# Mutating a Nanobody Against a DUF1508 Domain-Containing Protein

Target, a DUF1508 domain-containing protein from Actinomycetes: MFNFKVTPDGQGSYVVSAGTRDILIWEKTAKNRSVSNLMEAFTMQDAYSLAHAASKRQGLFTGSLSDFESQCDMEIVAEDEPDPTNPDR

Starting nanobody, numbered sequentially along its chain: QVQLVESGGGLVQAGDSLRLSCAASGRNLSNAFMAWFRQAPGKEREFVAAIFRSEDDPYYADSVRGRFTISKDNAKNTVNLRMNSLKSEDTAIYYCAALLFFYDSSSGPTKAVTYWGQGTQVTVSS

Here is the predicted structure of the unmutated complex.
């Protein structure tokens, strides 16, 4: 499942998990959404829309995707691996 | 760099089974979103199956649900596709893909990168 850390404006953060069911429902929200497109080029729009779908279903956010994009900061939570190759320091 | 190498393709007859394997090097993929895609001649590449962690529920395209099983072997750093009850329409080049998320150690936003294997040919004769 995908994990997102969401920080609504002026509020504390929460973590939401998007599993297989959330991915299936996310595909139905627009014609251009598919696991195929997601795997070929994962974008921040994909991340926001998936986090929004999971947040709505789990009762963590009320509003449209546009509302979510304008009112929330969001990060993808990678569970364990730091960037292994070329740290810029 | 992450490298993905598929194996297990071949020529089989309809009704047969095959097991594809995707070996990863350069990084542990136990937490990567792993998928199989396929591309038949003259067609666009299409999604087949995906899995996040070995304990997670897999996701399948409707055309293969109930016939194909995706799994991870974390000890071997591989993702596998067991293909049962093969049909001629399953003929394609099968590609392994891995979507990884990297933390920037300087507190930058996590970035996503997709890696692809070279593909392995599966041919199902009637």
């Amino acid at each position: 499942m995908f994990n997102f850390k969401v920080t609504p404006d002026g509020q504390g953060s929460y973590v939401v998990s998007a599993g297989t069911r959330d991915i299936l429902i996310w595909e139905k929200t627009a014609k251009n959404r598919s696991v195929s497109n997601l795997m070929e080029a994962f974008t921040m729009q994909d991340a926001y829309s998936l986090a929004h779908a999971a947040s709505k279903r789990q009762g963590l956010f009320t509003g449209s995707l546009s509302d979510f994009e304008s009112q929330c900061d969001m990060e993808i939570v990678a569970e364990d691996e730091p960037d292994p190759t070329n740290p810029d320091r | 760099q992450v490298q993905l190498v598929e194996s297990g393709g071949g020529l089989v007859q309809a009704g047969d089974s095959l097991r594809l394997s995707c070996a990863a090097s350069g990084r542990n993929l136990s937490n990567a979103f792993m998928a199989w895609f396929r591309q038949a001649p003259g067609k666009e590449r299409e999604f087949v199956a995906a899995i996040f962690r070995s304990e997670d529920d897999p996701y399948y395209a409707d055309s293969v649900r109930g016939r194909f099983t995706i799994s991870k072997d974390n000890a071997k750093n591989t993702v596998n596709l067991r293909m049962n009850s093969l049909k001629s329409e399953d003929t394609a080049i099968y590609y392994c893909a891995a979507l990884l998320f990297f933390y920037d150690s300087s507190s930058g936003p996590t970035k996503a990168v997709t890696y692809w294997g070279q593909g392995t040919q599966v041919t199902v004769s009637s």

Every structure and effect described here was predicted by computation, not measured.

## 1. F33Y

Given F33Y in CDR1, the mutant was expected to fall short of the parent, the starting nanobody, in binding. The binder's Phe33 had rested against target Phe2, Leu38 and Met39, whereas the mutant could not be placed reliably. Tyrosine adds a hydroxyl, which may have lacked room or a hydrogen-bonding partner among these nonpolar side chains.

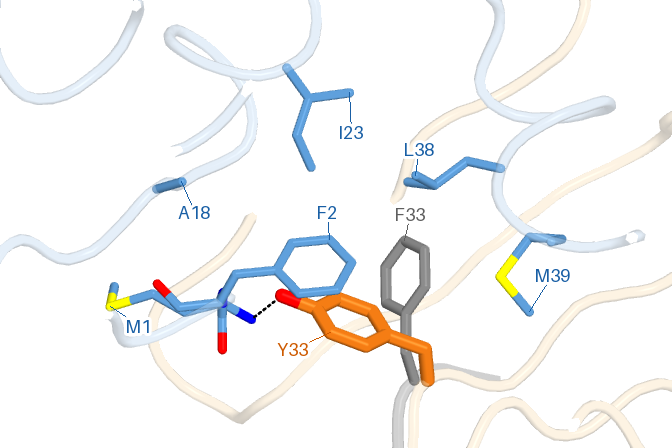
F33Y is shown near target Phe2, Leu38 and Met39, with the old side chain gray, the new one orange and target residues blue. These views use one predicted model apiece and draw its polar contacts as dashes; some don't hold up in repeat predictions, and the text doesn't count them.

## 2. D57F and Y59T

With D57F and Y59T introduced into CDR2, predicted affinity fell. The binder's Asp57 had hydrogen-bonded through its backbone to target Thr20, while Tyr59 lay against Thr20, Leu24 and Val35 and hydrogen-bonded to Glu27. The mutant's position was uncertain. Threonine probably lacked tyrosine's reach, although either mutation could have been responsible.

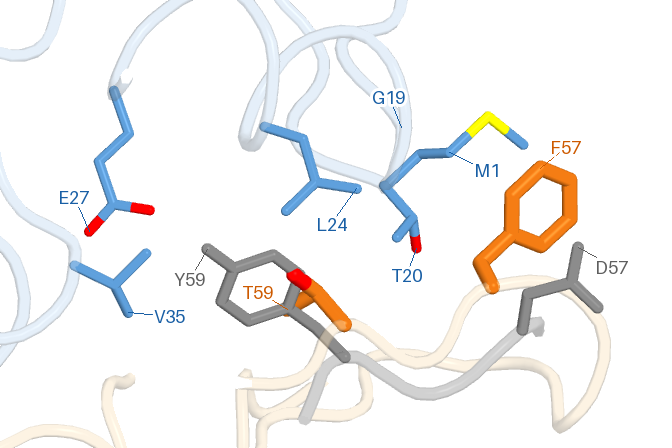
D57F and Y59T are shown with target Thr20, Leu24, Glu27 and Val35.

## 3. F101W and Y103N

With F101W and Y103N in CDR3, the modelled binder greatly underperformed the parent and had no dependable pose. Its Phe101 had nestled among target Phe2, Phe42, Ile76 and Ala78, while Tyr103 only brushed the stretch from Ala78 to Asp83. Tryptophan may have overfilled the hydrophobic site, but the mutations were not separated.

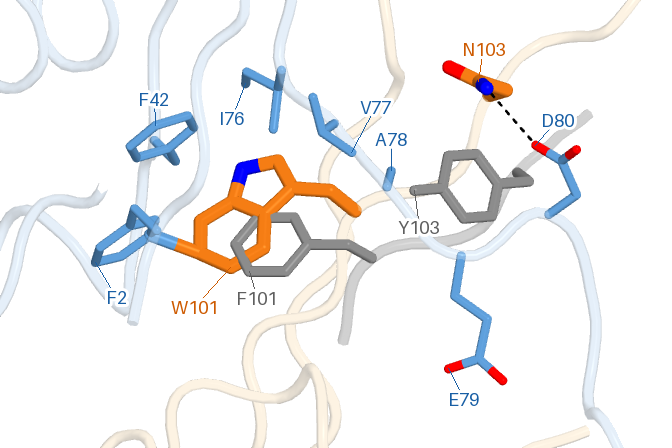
F101W and Y103N are shown with target Phe2, Phe42, Ile76 and Ala78.

## 4. N31K and F33L

N31K and F33L, both in CDR1, together appeared inconsequential for predicted binding, and neither was kept. Binder Lys31 grazed target Glu79 as asparagine had, forming no salt bridge. Leu33 still met target Phe2 and Met39 but not Leu38, and framework Trp116 lost contact with target Glu40. An aromatic ring thus seemed dispensable at position 33.

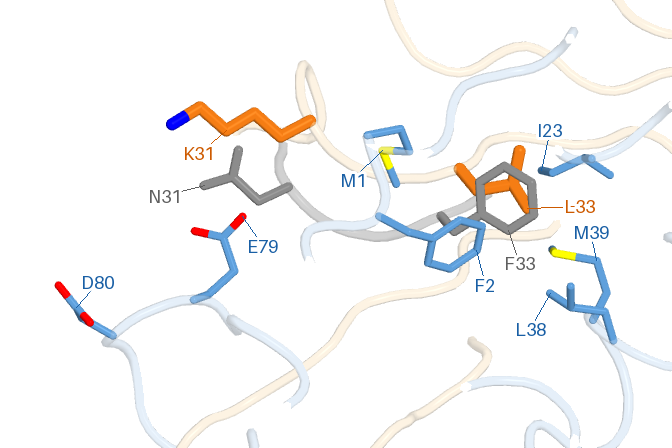
N31K and F33L are shown with target Phe2, Leu38, Met39 and Glu79.

## 5. N31D

When the binder underwent N31D in CDR1, its complex was predicted to form less readily, with no clear geometry. Asn31 had only skimmed target Glu79, so little direct contact was at stake. Aspartate may instead have been repelled by Glu79 and its acidic neighbors, a penalty that asparagine and lysine would avoid.

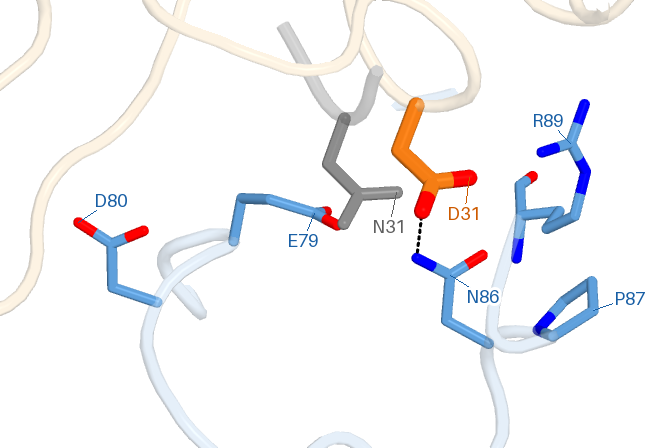
N31D is shown with target Glu79 and Asp80.

## 6. A35K and Y59S

Placed in the parent, A35K in CDR1 and Y59S in CDR2 seemed highly unfavorable to predicted binding, leaving the pose unresolved. The binder's small Ala35 had touched target Met39, where a long, charged lysine would probably fit poorly. Serine also removed the ring that had covered target Leu24 and Val35. Both changes may have contributed.

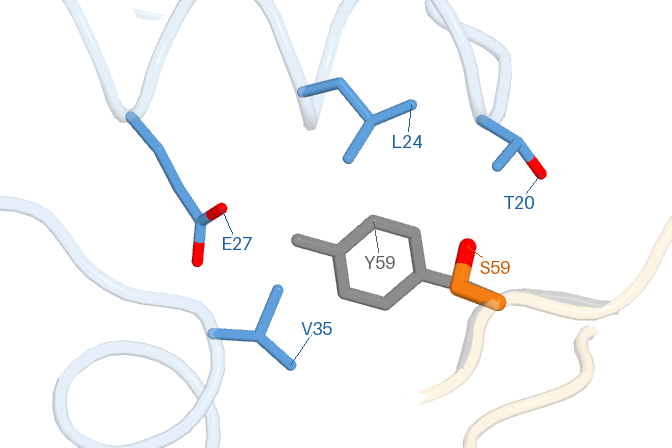
Y59S is shown with target Thr20, Leu24, Glu27 and Val35, with the mutant laid onto the parent's pose.

## 7. Y59V

Given Y59V alone in CDR2, the mutant was expected to bind less well than the parent. No trustworthy complex emerged. Valine is hydrophobic, but it is short and cannot reproduce the binder tyrosine's hydrogen bond to target Glu27. Together with the threonine and serine mutants, this suggested a need for tyrosine's long ring, its hydroxyl, or both.

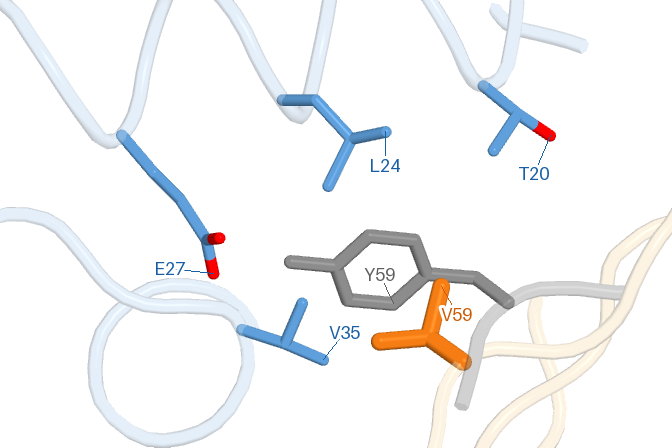
Y59V is shown with target Thr20, Leu24, Glu27 and Val35.

## 8. F33L and F101I

With F33L in CDR1 and F101I in CDR3, computed affinity dropped and the binder's placement became doubtful. Both original rings had contacted target Phe2. Because Leu33 had been tolerated alongside Lys31, suspicion fell on Ile101, whose branched chain might not span Phe2, Phe42 and Ile76. This pair alone could not settle the matter.

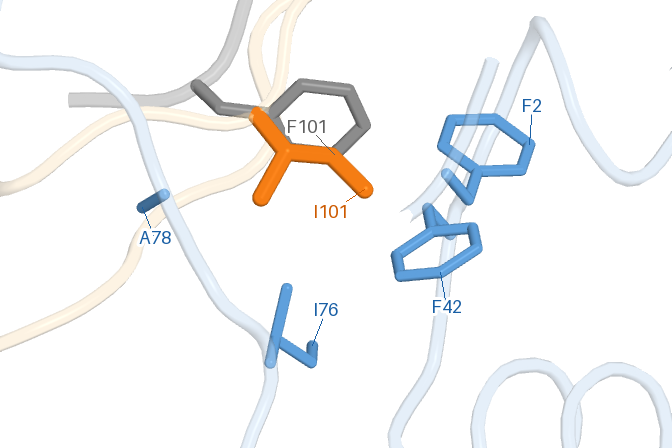
F101I is shown with target Phe2, Phe42, Ile76 and Ala78.

## 9. R53G

With R53G in CDR2, the modelled binder matched the parent, and the mutation was not retained. Binder residue 53 made only glancing contact with target Met1, whether arginine or glycine. Since the whole side chain could be removed, its length and charge apparently contributed little.

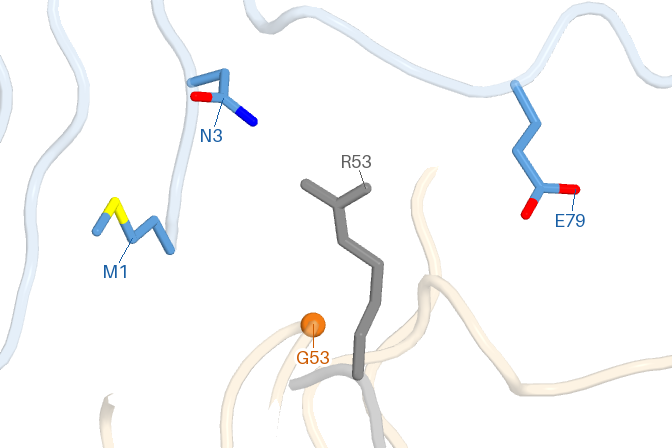
R53G is shown with target Met1, Asn3 and Glu79.

## 10. F101L

F101L in CDR3 appeared strongly detrimental to predicted binding, and the mutant found no convincing pose. This single mutation isolated the importance of the binder's Phe101. Leucine preserved hydrophobicity, so the loss probably reflected size and shape: a flat ring can lie against target Phe2 and Phe42 while also reaching Ile76 and Ala78.

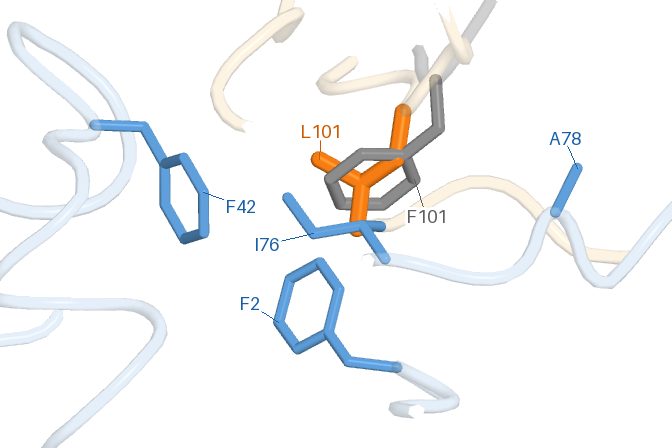
F101L is shown with target Phe2, Phe42, Ile76 and Ala78.

## 11. F101I and S105E

When CDR3 underwent F101I and S105E, the complex was expected to form less readily. The binder's Ser105 had scarcely reached target Arg89, and the uncertain model gave no evidence that glutamate paired with it. Losing the Phe101 ring from its hydrophobic site was again the likelier cause.

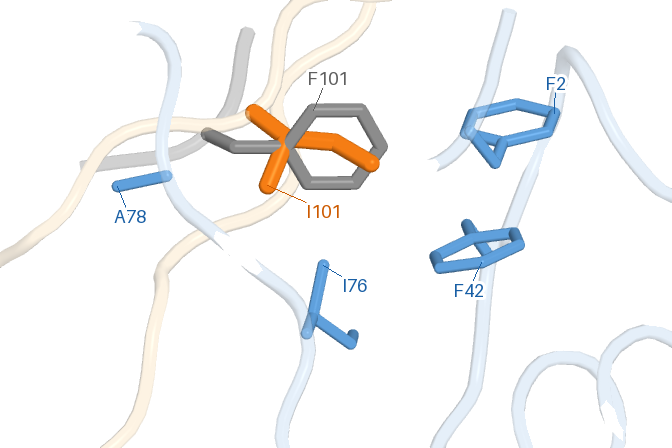
F101I is shown among target Phe2, Phe42, Ile76 and Ala78.

## 12. F52N and F101L

F52N in CDR2 and F101L in CDR3 seemed very unfavorable to computed binding, and no reliable arrangement was found. The binder's Phe52 had leaned on target Met1 and Phe2, which polar asparagine would be expected to cover poorly. However, F101L alone had caused a large loss, so the cost of F52N remained unknown.

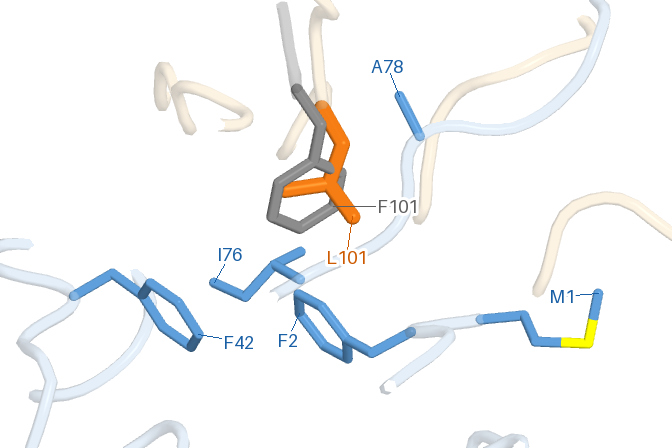
F101L is shown with target Met1, Phe2, Phe42, Ile76 and Ala78.

## 13. T114H

Given T114H in CDR3, the mutant was expected to trail the parent in binding. The binder's Thr114 had hydrogen-bonded to the backbone of target Met39. Histidine can also form hydrogen bonds, but its bulkier ring may not have suited that short distance. The mutant's pose was too uncertain to confirm this.

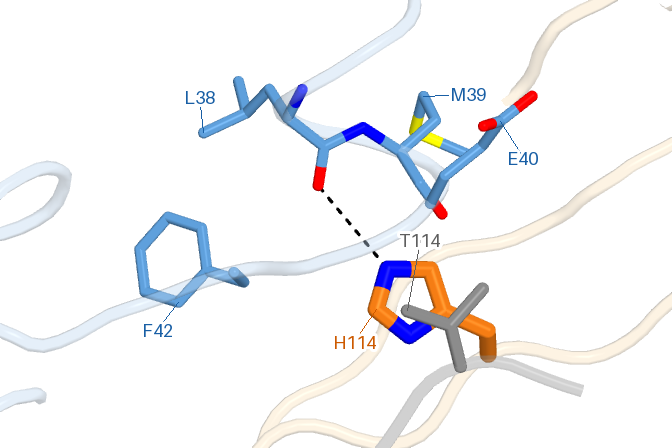
T114H is shown with target Leu38, Met39, Glu40 and Phe42.

## 14. R53M and A112P

With R53M in CDR2 and A112P in CDR3, predicted affinity rose sharply, and this mutant became the parent. Binder Met53 made no lasting target contact, while Pro112 rested on target Phe42 as alanine had. Elsewhere, binder Asn31 gained a hydrogen bond to Glu79, Ser54 gained one to the Met1 backbone, and Phe52 reached Gly19. Binder Phe33 lost contact with Leu38, and Phe102 with Asp83.

Proline restricts the backbone and may have steadied CDR3. The neutral R53G result made that explanation attractive, but neither mutation was tested alone.

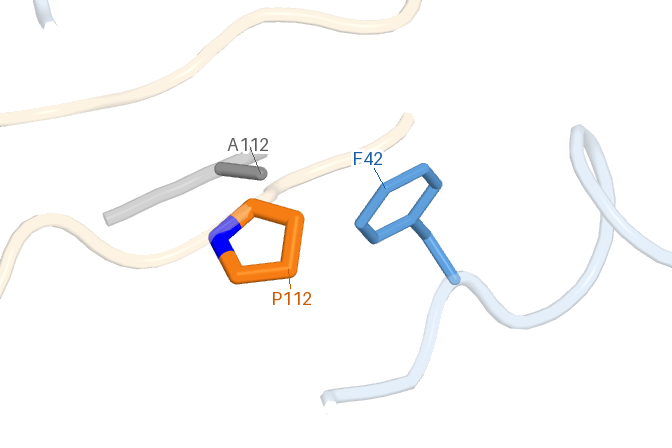
A112P is shown beside target Phe42.

## 15. E55T and L99W

With E55T in CDR2 and L99W in CDR3, the modelled binder performed far below the parent and lacked a well-defined position. Its Glu55 had touched target Gly19 and hydrogen-bonded to both the backbone and side chain of Thr20. Leu99 had fitted among target Phe2, Met39 and Phe42. Threonine may have been too short, tryptophan too large, or both.

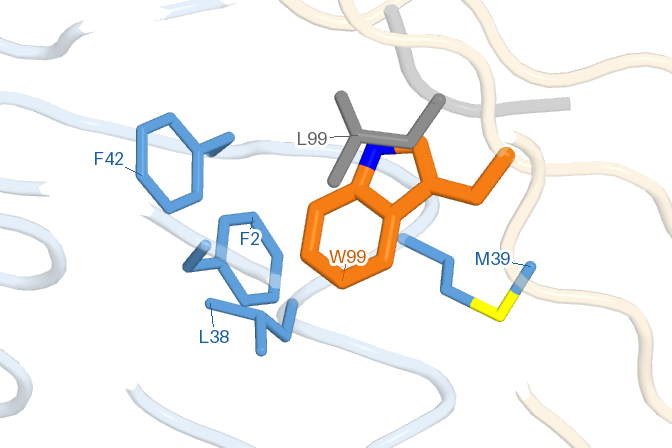
L99W is shown with target Phe2, Leu38, Met39 and Phe42.

## 16. F33M and P109E

F33M in CDR1 and P109E in CDR3 appeared beneficial to predicted binding, and both passed into the new parent. Binder Met33 kept phenylalanine's contacts with target Phe2 and Met39 but lost those with Ile23 and Val35. Residue 109 had no persistent target contact before or after. Binder Leu99 now reached Leu38, and Phe101 reached Phe4 and Val77, although Thr110 lost its hydrogen bond to the Ile76 backbone.

Flexible, nonpolar methionine may have let its neighbors settle closer, but a contribution from Glu109 could not be excluded.

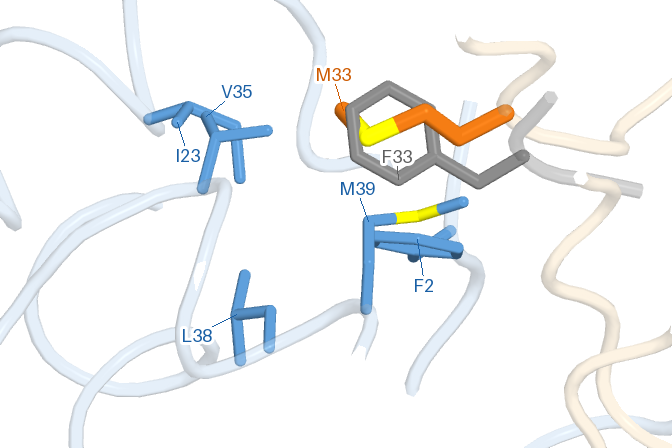
F33M is shown with target Phe2, Ile23, Val35, Leu38 and Met39.

## 17. N28G

When the binder underwent N28G in CDR1, its complex was predicted to form more readily, and the mutant became the parent. Asn28 had lain against target Asp80 and hydrogen-bonded to it through its own backbone, whereas Gly28 merely brushed Glu79. However, binder Arg27 gained a salt bridge to Asp80, Met33 reached Ile23, and Phe101 reached Ala78, while Asn31 lost its packing against Glu79. Glycine's freedom may have let the loop turn its arginine toward the acidic segment.

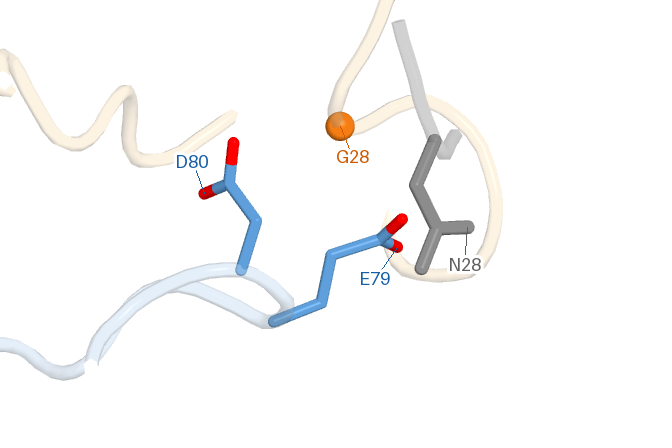
N28G is shown with target Glu79 and Asp80.

## 18. L29S and F101L

L29S in CDR1 and F101L in CDR3 seemed severely unfavorable to predicted binding. Binder Leu101 retained target Phe2 and Ile76 but lost Phe4, Phe42, Val77 and Ala78, supporting the idea that leucine underfilled this site. Ser29 gave up leucine's faint contact with Glu79. Binder Ser30 also lost its hydrogen bonds to Glu79, and Asn31 its backbone bond to Met1. F101L had been costly alone, though L29S may have added to the damage.

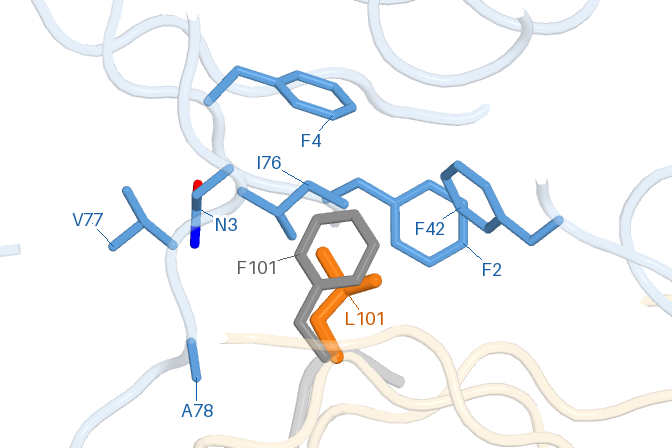
F101L is shown with target Phe2, Phe4, Phe42, Ile76, Val77 and Ala78.

## What the predictions favored

The best design was mutant 17, carrying N28G, F33M, R53M, P109E and A112P. It had a confidently modelled interface and was predicted to bind far better than the starting nanobody.

Final sequence: QVQLVESGGGLVQAGDSLRLSCAASGRGLSNAMMAWFRQAPGKEREFVAAIFMSEDDPYYADSVRGRFTISKDNAKNTVNLRMNSLKSEDTAIYYCAALLFFYDSSSGETKPVTYWGQGTQVTVSS

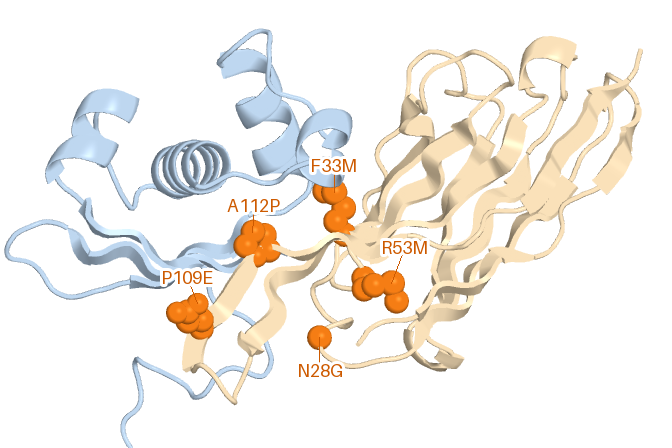
The final complex is shown with the target pale blue, the binder pale orange and the side chains that differ from the start as orange spheres.

The predictions favored close hydrophobic packing around target Phe2, Met39 and Phe42. The clearest requirement was phenylalanine at binder position 101. Position 33 accepted nonpolar side chains, with methionine in the best design. Leu99, Phe52, small Ala35 and Pro112 were also present, though their individual contributions were not isolated.

Around this core, the models favored Tyr59 spanning the target's helical Leu24 and Val35 and bonding to Glu27, and compact Thr114 bonding to the Met39 backbone. Binder Glu55 and Asp57 engaged target Thr20. Along the acidic loop, flexible Gly28 accompanied an Arg27 salt bridge to Asp80, while Ser30 and Asn31 bonded to Glu79. The unmutated framework also took part, with Phe37 and Phe47 against the helix containing Ser36, and Arg45 and Trp116 at Glu40.

The predictions disfavored smaller aliphatic residues at binder position 101, short side chains at 59, tyrosine at 33, aspartate at 31 and histidine at 114. Tryptophan at 99 or 101 and lysine at 35 also looked best avoided, although each was tested only alongside another mutation.